Q: How does an antibody loop get a grip on a helical surface where acidic, basic and greasy side chains sit side by side? That is the problem posed by this tellurite resistance TerB family protein from Bacteroidota, whose sequence here may be a single domain.

The target: MGIFDKFFKNASSESKFVYTPKSEQEAWVAILYACAGAEGNVSDVEIEKISSVVVLKTLFNPYKTQLVPTLFKPVIDAFKQVGSKALIDSSAPLIADENKATLFCLVFDLLLADGTLGEGEKEIAEYLIEKLNLDSGIAEKIIEVLLIKNKYAVVIRG

The starting binder, a nanobody: QVQLQESGGGSVQAGGSLRLSCVASGSGFRIIITDWYRQAPGKQRELVAGILRSGITYYGDFVKGRFTISRDNAKNTVYLQMDSLKPEDTAVYYCAAIVITPDRDVEFYWGHGTQVTVSS

Predicted starting complex, target first:
């Protein structure tokens, strides 16, 4: 935020879209999708992996009677309007403390899934660690283990 | 547009078997998940089984190994093999698909349903 924003607030900020997840489950999908989309498009492989989280984890059992579109569609619509960081900002507060490390692990594994870790993906992973207030020691262990797991399958850029 | 058509429903005695089919038609879509749901009168729809494009399968707790979901990609068909049927399995069974459209939206489609009746 620049020094002049407090003086010129009315000039450009009146039409902002506000996204608020309706549940922790939606917030998980929002964060996974936001991180996958950090460098623009979310790939079909990334969408499929996010879908597998929803169908396999018991956290999402309440949504299996209400269908997965109730989680994905509002997230995708919001992403198109506000982008990755705003989705993380609105969603991170809904993530239970005991789930933060698990979610970061899933996010980082997802970022490695297409075989390339780019600068935008590194930046969004760091942003997520900050917004979750995740312990840096735990975050570093997760990164180390997942890079070990994915040796010879991932190209690191930049 | 995706259209889903179920078939294979009918009446059987307890202990019997049925095989449901769900045929997907249309173009320009990629199916990510195909699910079977069921709904008995006066109850909410509940998940029976599902299969991801990757081949991962999952089942509702009540299935307990009695049902098997499978897919034939060449025919765009997903099957639900239902063995050891119980009267409690009596319901309308619905196929549902979660798809990615060409413009990267996630959409959900239901079939019309097929009745399964299990008599004791």
């Amino acid at each position: 935020m620049g020094i002049f924003d407090k003086f010129f607030k009315n000039a450009s900020s009146e039409s902002k879209f506000v996204y608020t997840p309706k549940s922790e489950q939606e917030a998980w999908v929002a964060i996974l999708y936001a991180c996958a989309g950090a460098e623009g498009n979310v790939s079909d492989v990334e969408i499929e992996k996010i879908s597998s989280v929803v169908v396999l984890k018991t956290l999402f059992n309440p949504y299996k009677t209400q269908l997965v579109p109730t989680l994905f569609k509002p997230v995708i619509d919001a992403f198109k309007q506000v982008g990755s960081k705003a989705l993380i900002d609105s969603s991170a507060p809904l993530i239970a403390d005991e789930n933060k490390a698990t979610l970061f692990c899933l996010v980082f594994d997802l970022l490695l899934a297409d075989g390339t870790l780019g600068e935008g993906e590194k930046e969004i992973a760091e942003y997520l660690i900050e917004k979750l207030n995740l312990d840096s020691g735990i975050a570093e262990k997760i990164i180390e283990v997942l890079l070990i797991k994915n040796k010879y399958a991932v190209v690191i850029r930049g | 547009q995706v259209q889903l058509q179920e078939s294979g429903g009918g009446s059987v005695q307890a202990g019997g078997s049925l095989r449901l089919s769900c045929v997907a038609s249309g173009s320009g879509f990629r199916i990510i998940i195909t699910d079977w749901y069921r709904q008995a009168p006066g109850k909410q729809r509940e998940l029976v089984a599902g299969i991801l494009r990757s081949g991962i399968t999952y089942y509702g707790d009540f299935v307990k190994g009695r049902f098997t979901i499978s897919r034939d990609n060449a025919k765009n068909t997903v099957y639900l093999q239902m063995d050891s049927l119980k009267p409690e399995d009596t319901a309308v069974y619905y196929c549902a698909a979660i798809v990615i459209t060409p413009d990267r939206d996630v959409e959900f489609y239901w079939g019309h349903g097929t009745q399964v009746t299990v008599s004791s």

A: It has to cover the greasy patches while accommodating the charges around them. At the start, the binder's R30, R53 and R104 form salt bridges with the target's D44 and E48, CDR2 lies against the target's S52, V55 and L56, and CDR3 reaches the target's V68, P69 and I76. Numbering is sequential along each chain, with no antibody scheme. All structures and binding effects here come from computer models, and none is measured. Each mutant is compared with its parent, the best design up to that point.

Q: What's the binding verdict on L52K with D105F?

A: Unfavorable: weaker predicted binding. In the parent, L52 of CDR2 rests on the target's S52 and V55, and D105 of CDR3 pairs with the target's K80. The mutant has no reliable pose, so either a charge beside valine or the lost ion pair could be responsible.

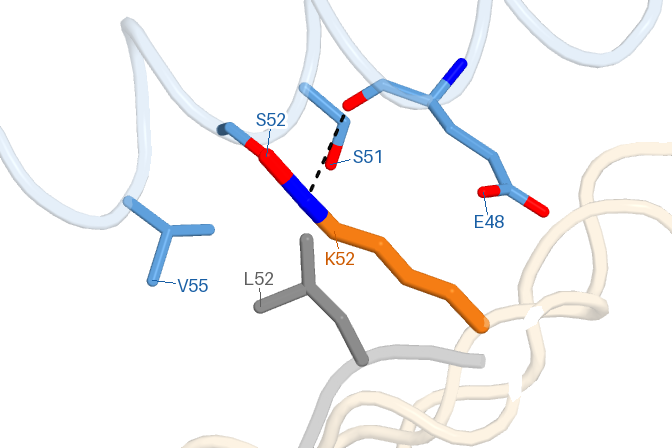
L52K near the target's E48, S51, S52 and V55, with the old side chain gray, the new one orange and target residues blue. The close-ups each come from a single predicted structure, whose polar contacts are dashed; the description keeps to bonds found in a majority of the models.

Q: Is the F108Y version a better binder than the parent?

A: No, they're predicted to be on par. This CDR3 ring moves from the target's P69 to its K73, while the binder's E107 gains a salt bridge to the target's K80. The rearrangement brings no net benefit, so the parent stays.

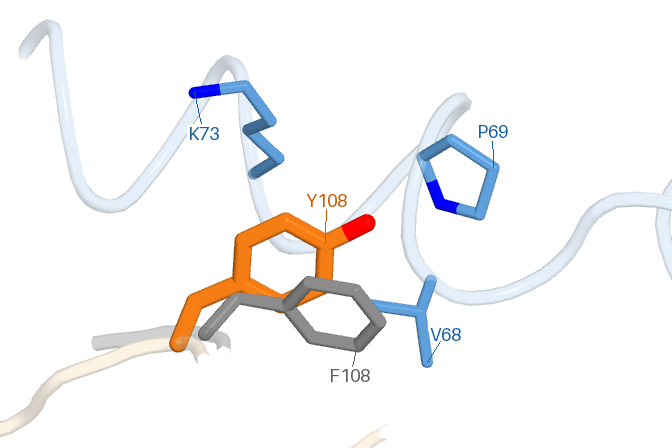
F108Y by the target's V68, P69 and K73, with the old binder laid onto the new pose.

Q: Does R104D bind the target more tightly than the parent does?

A: Yes, more tightly in the prediction, and it becomes the parent. Yet this CDR3 arginine has a salt bridge to the target's D44, and the aspartate finds no lasting partner. The contacts don't explain the gain.

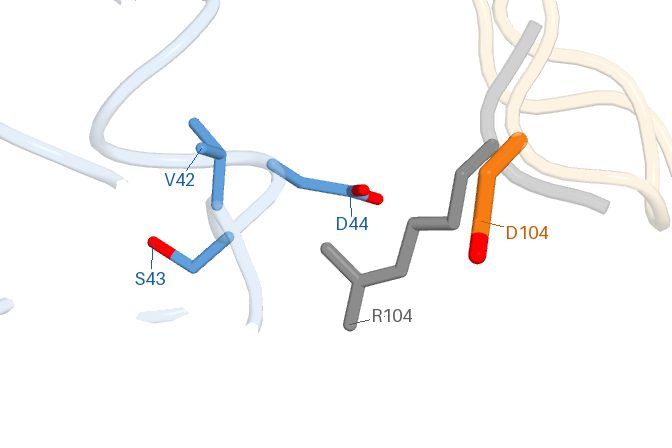
R104D with the target's V42, S43 and D44.

Q: Tell me whether L52A with V106K leaves binding better or worse.

A: Far worse, as modelled, with no trustworthy pose. The parent's L52 touches the target's S52, and V106 in CDR3 sits against the target's I76. Forcing a lysine onto a hydrophobic spot is plausibly costly, but this pair cannot separate that from trimming the leucine.

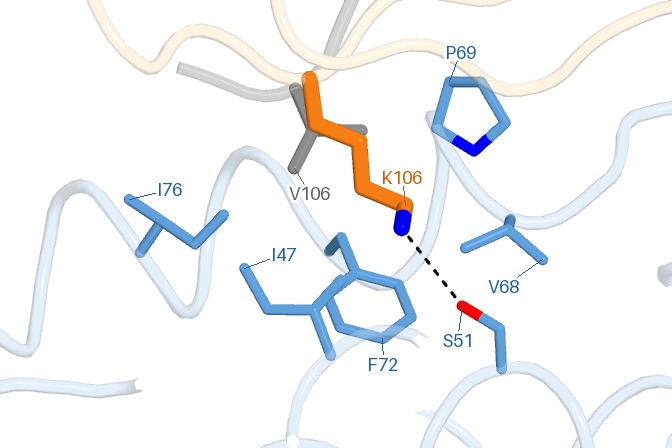
V106K with the target's I47, S51, V68, P69, F72 and I76.

Q: What's the verdict on R53S with S54A?

A: Unfavorable: binding is predicted to weaken. In CDR2, R53 bridges to the target's D44 and E48, and S54 hydrogen-bonds to that same E48. The new serine at 53 keeps a hydrogen bond to the glutamate, but the alanine only grazes it. The binder's framework gains contact with the target's T65, while its R30, I56 and W110 lose packing. A looser hold on the acids may be the cause.

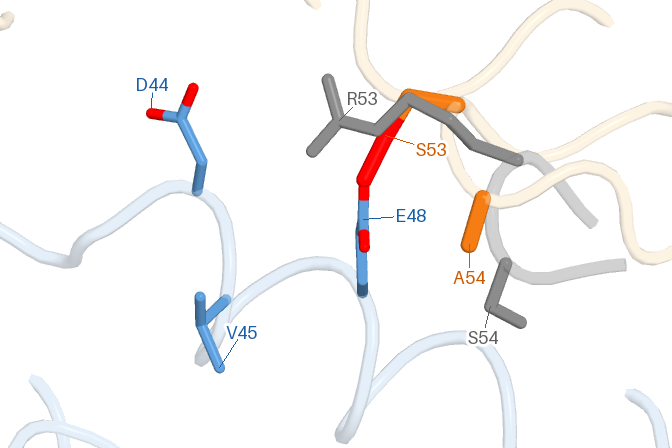
R53S and S54A by the target's D44, V45 and E48.

Q: Is the mutant with Y58V and I98M a better binder?

A: Yes, it's the better binder by prediction, and both edits carry forward. Position 58 in CDR2 touches the target's V55 with either side chain. In CDR3, I98 meets the target's P69, whereas the longer, flexible methionine covers its V68 as well. The binder's I33 also reaches that valine, and its E107 pairs with the target's K73. Fuller hydrophobic coverage may help, though neither edit is tested alone.

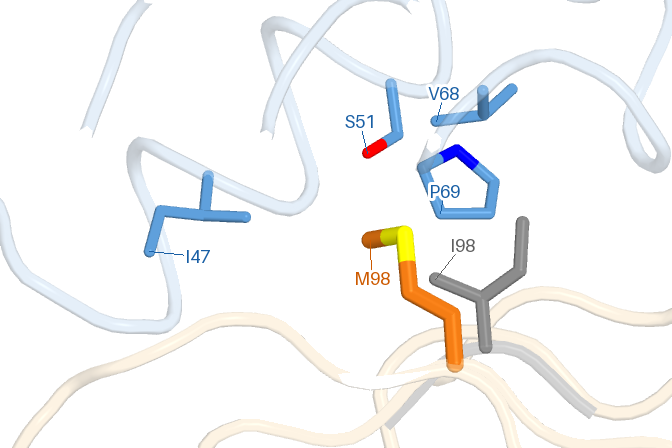
I98M with the target's I47, S51, V68 and P69.

Q: Does I32Y bind more tightly?

A: No, much less tightly, according to the model. I32 in CDR1 lies against the target's E48. Tyrosine instead meets the target's D44 and I47, hydrogen-bonding to the aspartate, while the binder's R30 loses its packing on that aspartate and R53 its salt bridge. The large ring seems to crowd its neighbors out.

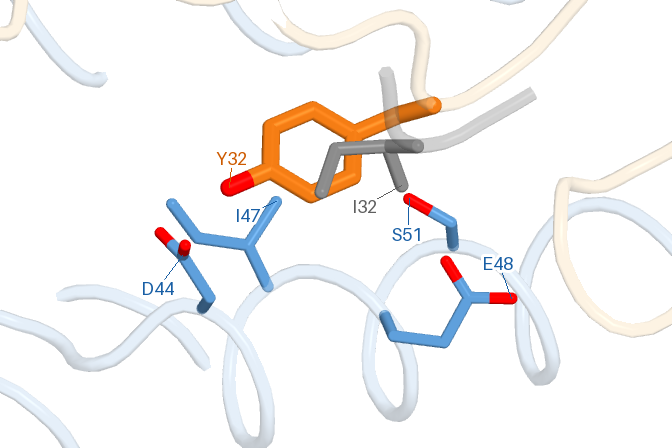
I32Y among the target's D44, I47, E48 and S51.

Q: Does R53K leave binding better or worse?

A: Neither; predicted binding looks about equal, and the parent stays. The arginine's salt bridge to the target's D44 disappears, and lysine only brushes its E48. That bridge appears to be worth little.

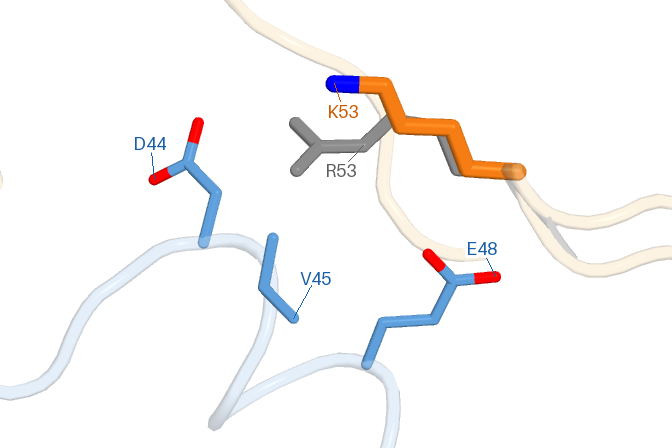
R53K beside the target's D44, V45 and E48.

Q: What's the binding verdict on F108Q?

A: Favorable: stronger predicted binding, making this the new parent. Phenylalanine rests on the target's P69, while glutamine lies against its V68. The binder's M98 shifts from the target's P69 to F72, and framework Y37 gains a hydrogen bond to the target's K64 backbone and contact with its T65. The binder's I33 contact with that valine and D105 salt bridge to the target's K80 are lost. Since tyrosine changes little, shedding the ring may be what lets the binder settle differently.

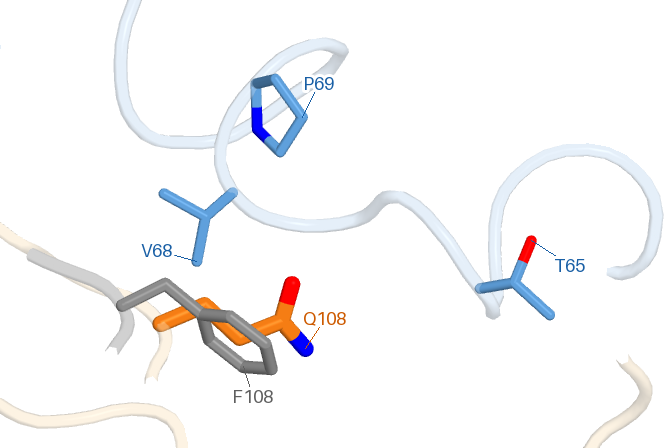
F108Q with the target's T65, V68 and P69.

Q: Is the version with R30Q and I33E a better binder?

A: No, it's predicted to be a poorer one. In CDR1, R30 gives up its salt bridge to the target's D44 for a glancing touch, and I33 trades packing on the target's S51 for a hydrogen bond. The binder loses a positive charge and gains a negative one near an acidic stretch, which could outweigh its added packing on the target's I47.

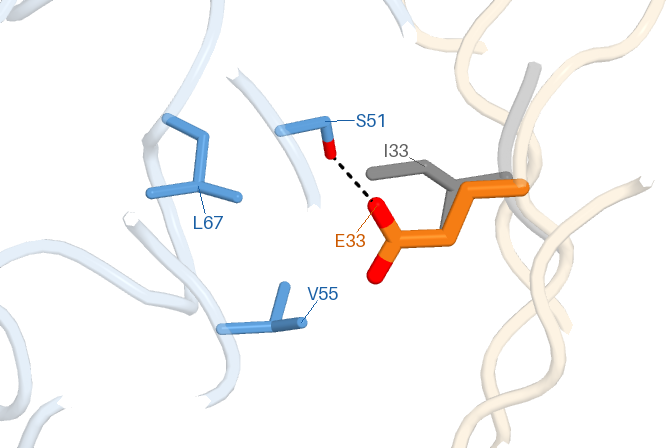
I33E with the target's S51, V55 and L67.

Q: Does I32T bind more tightly than the parent?

A: No, far less tightly in the prediction. Isoleucine presses on the target's E48, whereas threonine only skims its I47, E48 and S51. The binder's D105 and V106 lose some packing too. With tyrosine also faring badly, this spot seems to need a medium-sized, nonpolar side chain.

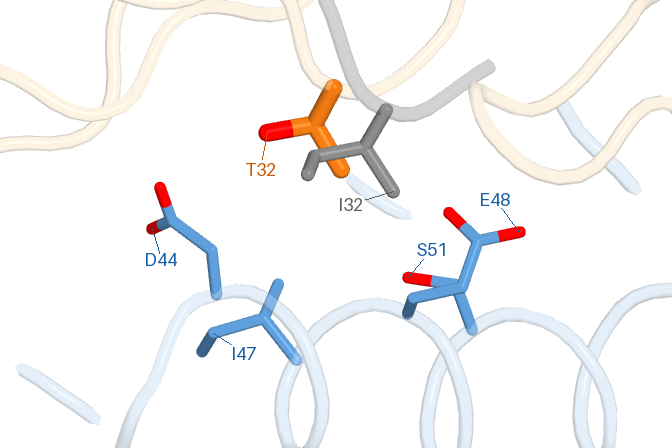
I32T among the target's D44, I47, E48 and S51.

Q: Tell me whether L52G leaves binding better or worse.

A: Neither; computed binding is about level, so leucine stays. It covers the target's E48, S51 and S52, and glycine gives up nearly all of that. New contacts from the binder's I32, I33 and L47 may compensate, although others are lost. The leucine looks dispensable here, which shifts suspicion for the earlier losses toward D105F and V106K without settling the matter.

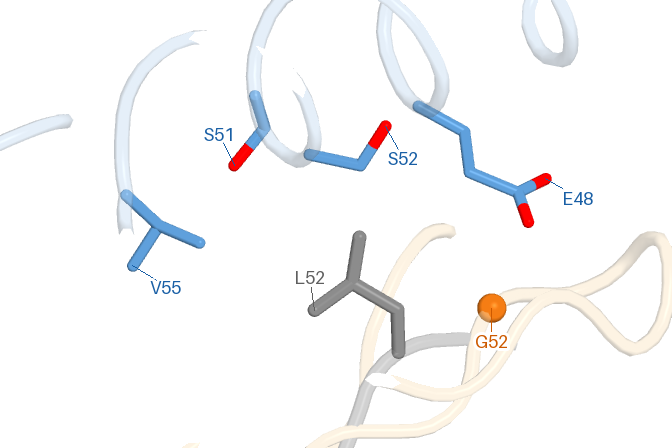
L52G by the target's E48, S51, S52 and V55.

Q: What's the verdict on R30L with V106N?

A: Unfavorable: much weaker predicted binding, and no dependable pose. The parent's R30 pairs with the target's D44, and its V106 nestles among the target's V68, F72, K73 and I76. Leucine cannot form the ion pair, and asparagine is a poor match for a largely greasy hollow. Either edit could do the damage.

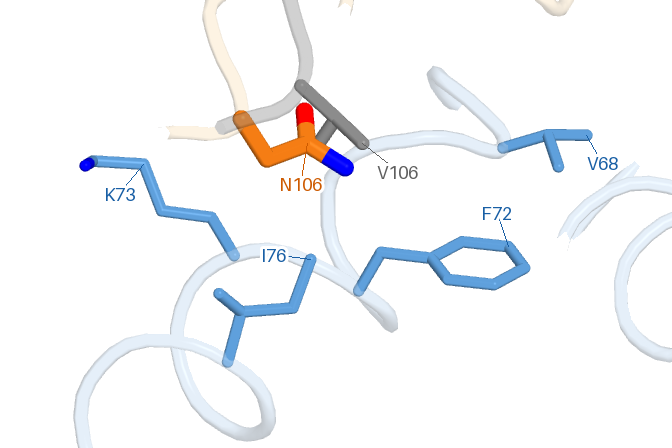
V106N with the target's V68, F72, K73 and I76.

Q: Is I100R a better binder than the parent?

A: No, the model makes it a poorer binder. This CDR3 isoleucine sits on the target's I47. Arginine keeps that contact and adds a salt bridge to the target's D44 and a hydrogen bond to its V42 backbone. However, the binder's R53 loses its own bridge, and V106 slips off the target's V68. The new polar contacts may not repay the cost of stripping water from a charge and disturbing the loop.

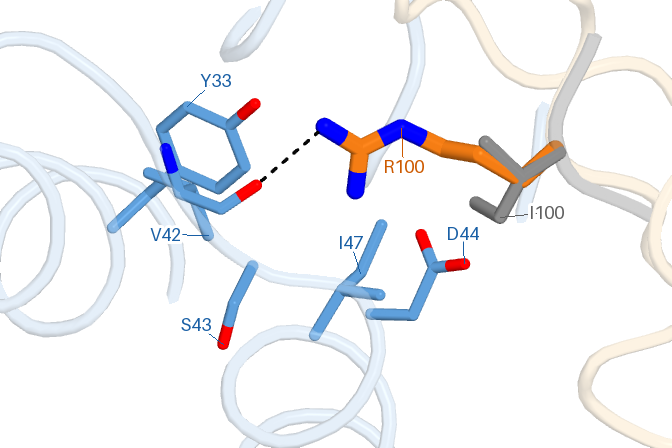
I100R with the target's Y33, V42, S43, D44 and I47.

Q: Does the mutant with R53P and D104T bind more tightly?

A: No, it's predicted to bind far less tightly. Proline swaps the salt bridge to the target's D44 for contact with its E48. Position 104 stays on the fringe, near the target's I76 and K80, with either side chain. Because lysine at 53 loses the same bridge harmlessly, proline's rigid backbone is a likelier cause, though D104T may contribute.

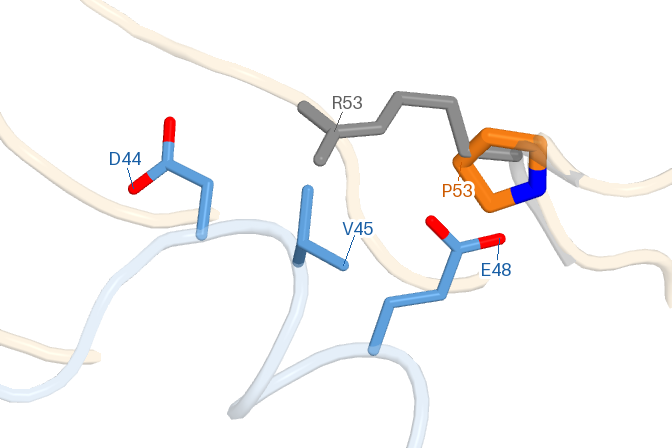
R53P beside the target's D44, V45 and E48.

Q: Does R53N leave binding better or worse?

A: Neither; the prediction is about equal, and the parent stays. A hydrogen bond to the target's E48, involving backbone, replaces the salt bridge to its D44. Position 53 apparently needs no positive charge.

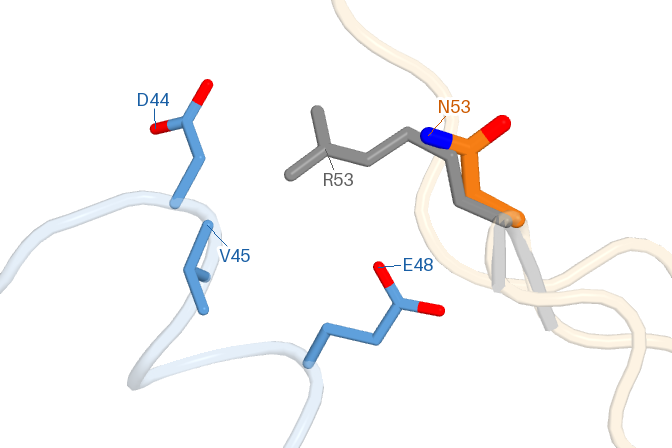
R53N beside the target's D44, V45 and E48.

Q: What's the binding verdict on V58Y with E107Y?

A: Favorable: stronger predicted binding, and both edits are kept. Position 58 regains its original tyrosine, still against the target's V55. At 107 in CDR3, glutamate grazes the target's V68, and tyrosine grazes its K73 as well. Elsewhere, the binder's I32, L47 and D104 gain contacts with the target's D44, K64 and K80, respectively. The benefit may be indirect, and it cannot be assigned to either edit.

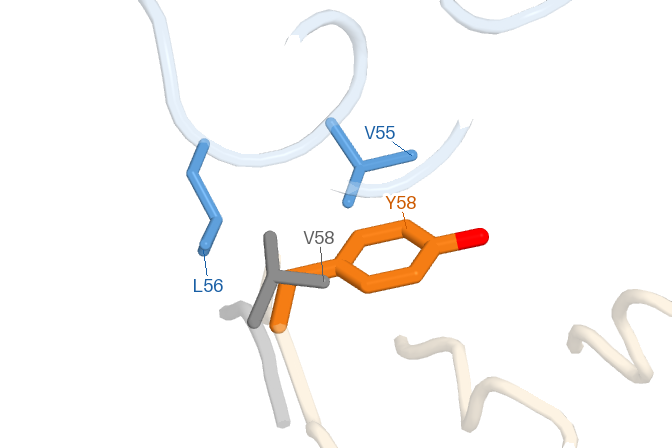
V58Y with the target's V55 and L56.

Q: Which design comes out best overall?

A: That one, carrying I98M, R104D, E107Y and F108Q relative to the start. Its modelled interface is confident, and its predicted binding is far stronger than the starting nanobody's.

Its sequence: QVQLQESGGGSVQAGGSLRLSCVASGSGFRIIITDWYRQAPGKQRELVAGILRSGITYYGDFVKGRFTISRDNAKNTVYLQMDSLKPEDTAVYYCAAMVITPDDDVYQYWGHGTQVTVSS

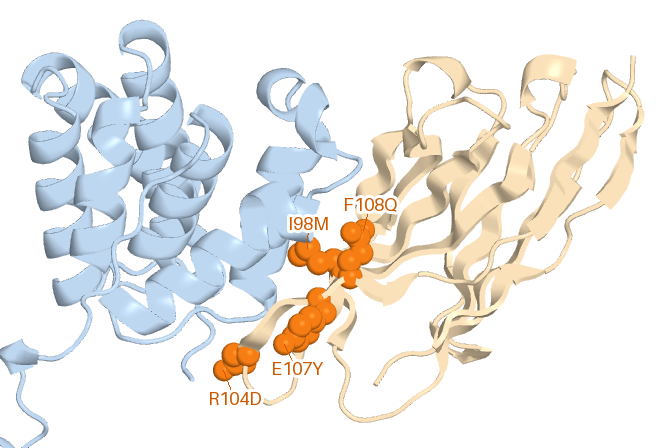
The final complex, with the target pale blue, the binder pale orange and side chains that differ from the start as orange spheres.

Q: What does this target want from a binder?

A: The predictions favor nonpolar side chains of fitting size at the core: the binder's I32 against the target's D44, I47 and E48, and its I100 on the target's I47. They also favor M98 and V106 over the target's V68 and F72, and R30 paired with the target's D44, although those three are only ever changed alongside another edit.

Toward the edge, they prefer glutamine to an aromatic ring at binder position 108, and aspartate to arginine at 104. CDR2 is more forgiving, accepting glycine at 52 and lysine or asparagine at 53.

They argue against a bulky or small polar residue at 32, arginine at 100 and, less certainly, polar residues at 106 or proline at 53. On this mixed surface, an extra salt bridge or hydrogen bond is no assurance of better predicted binding, especially when it disturbs the packing around it.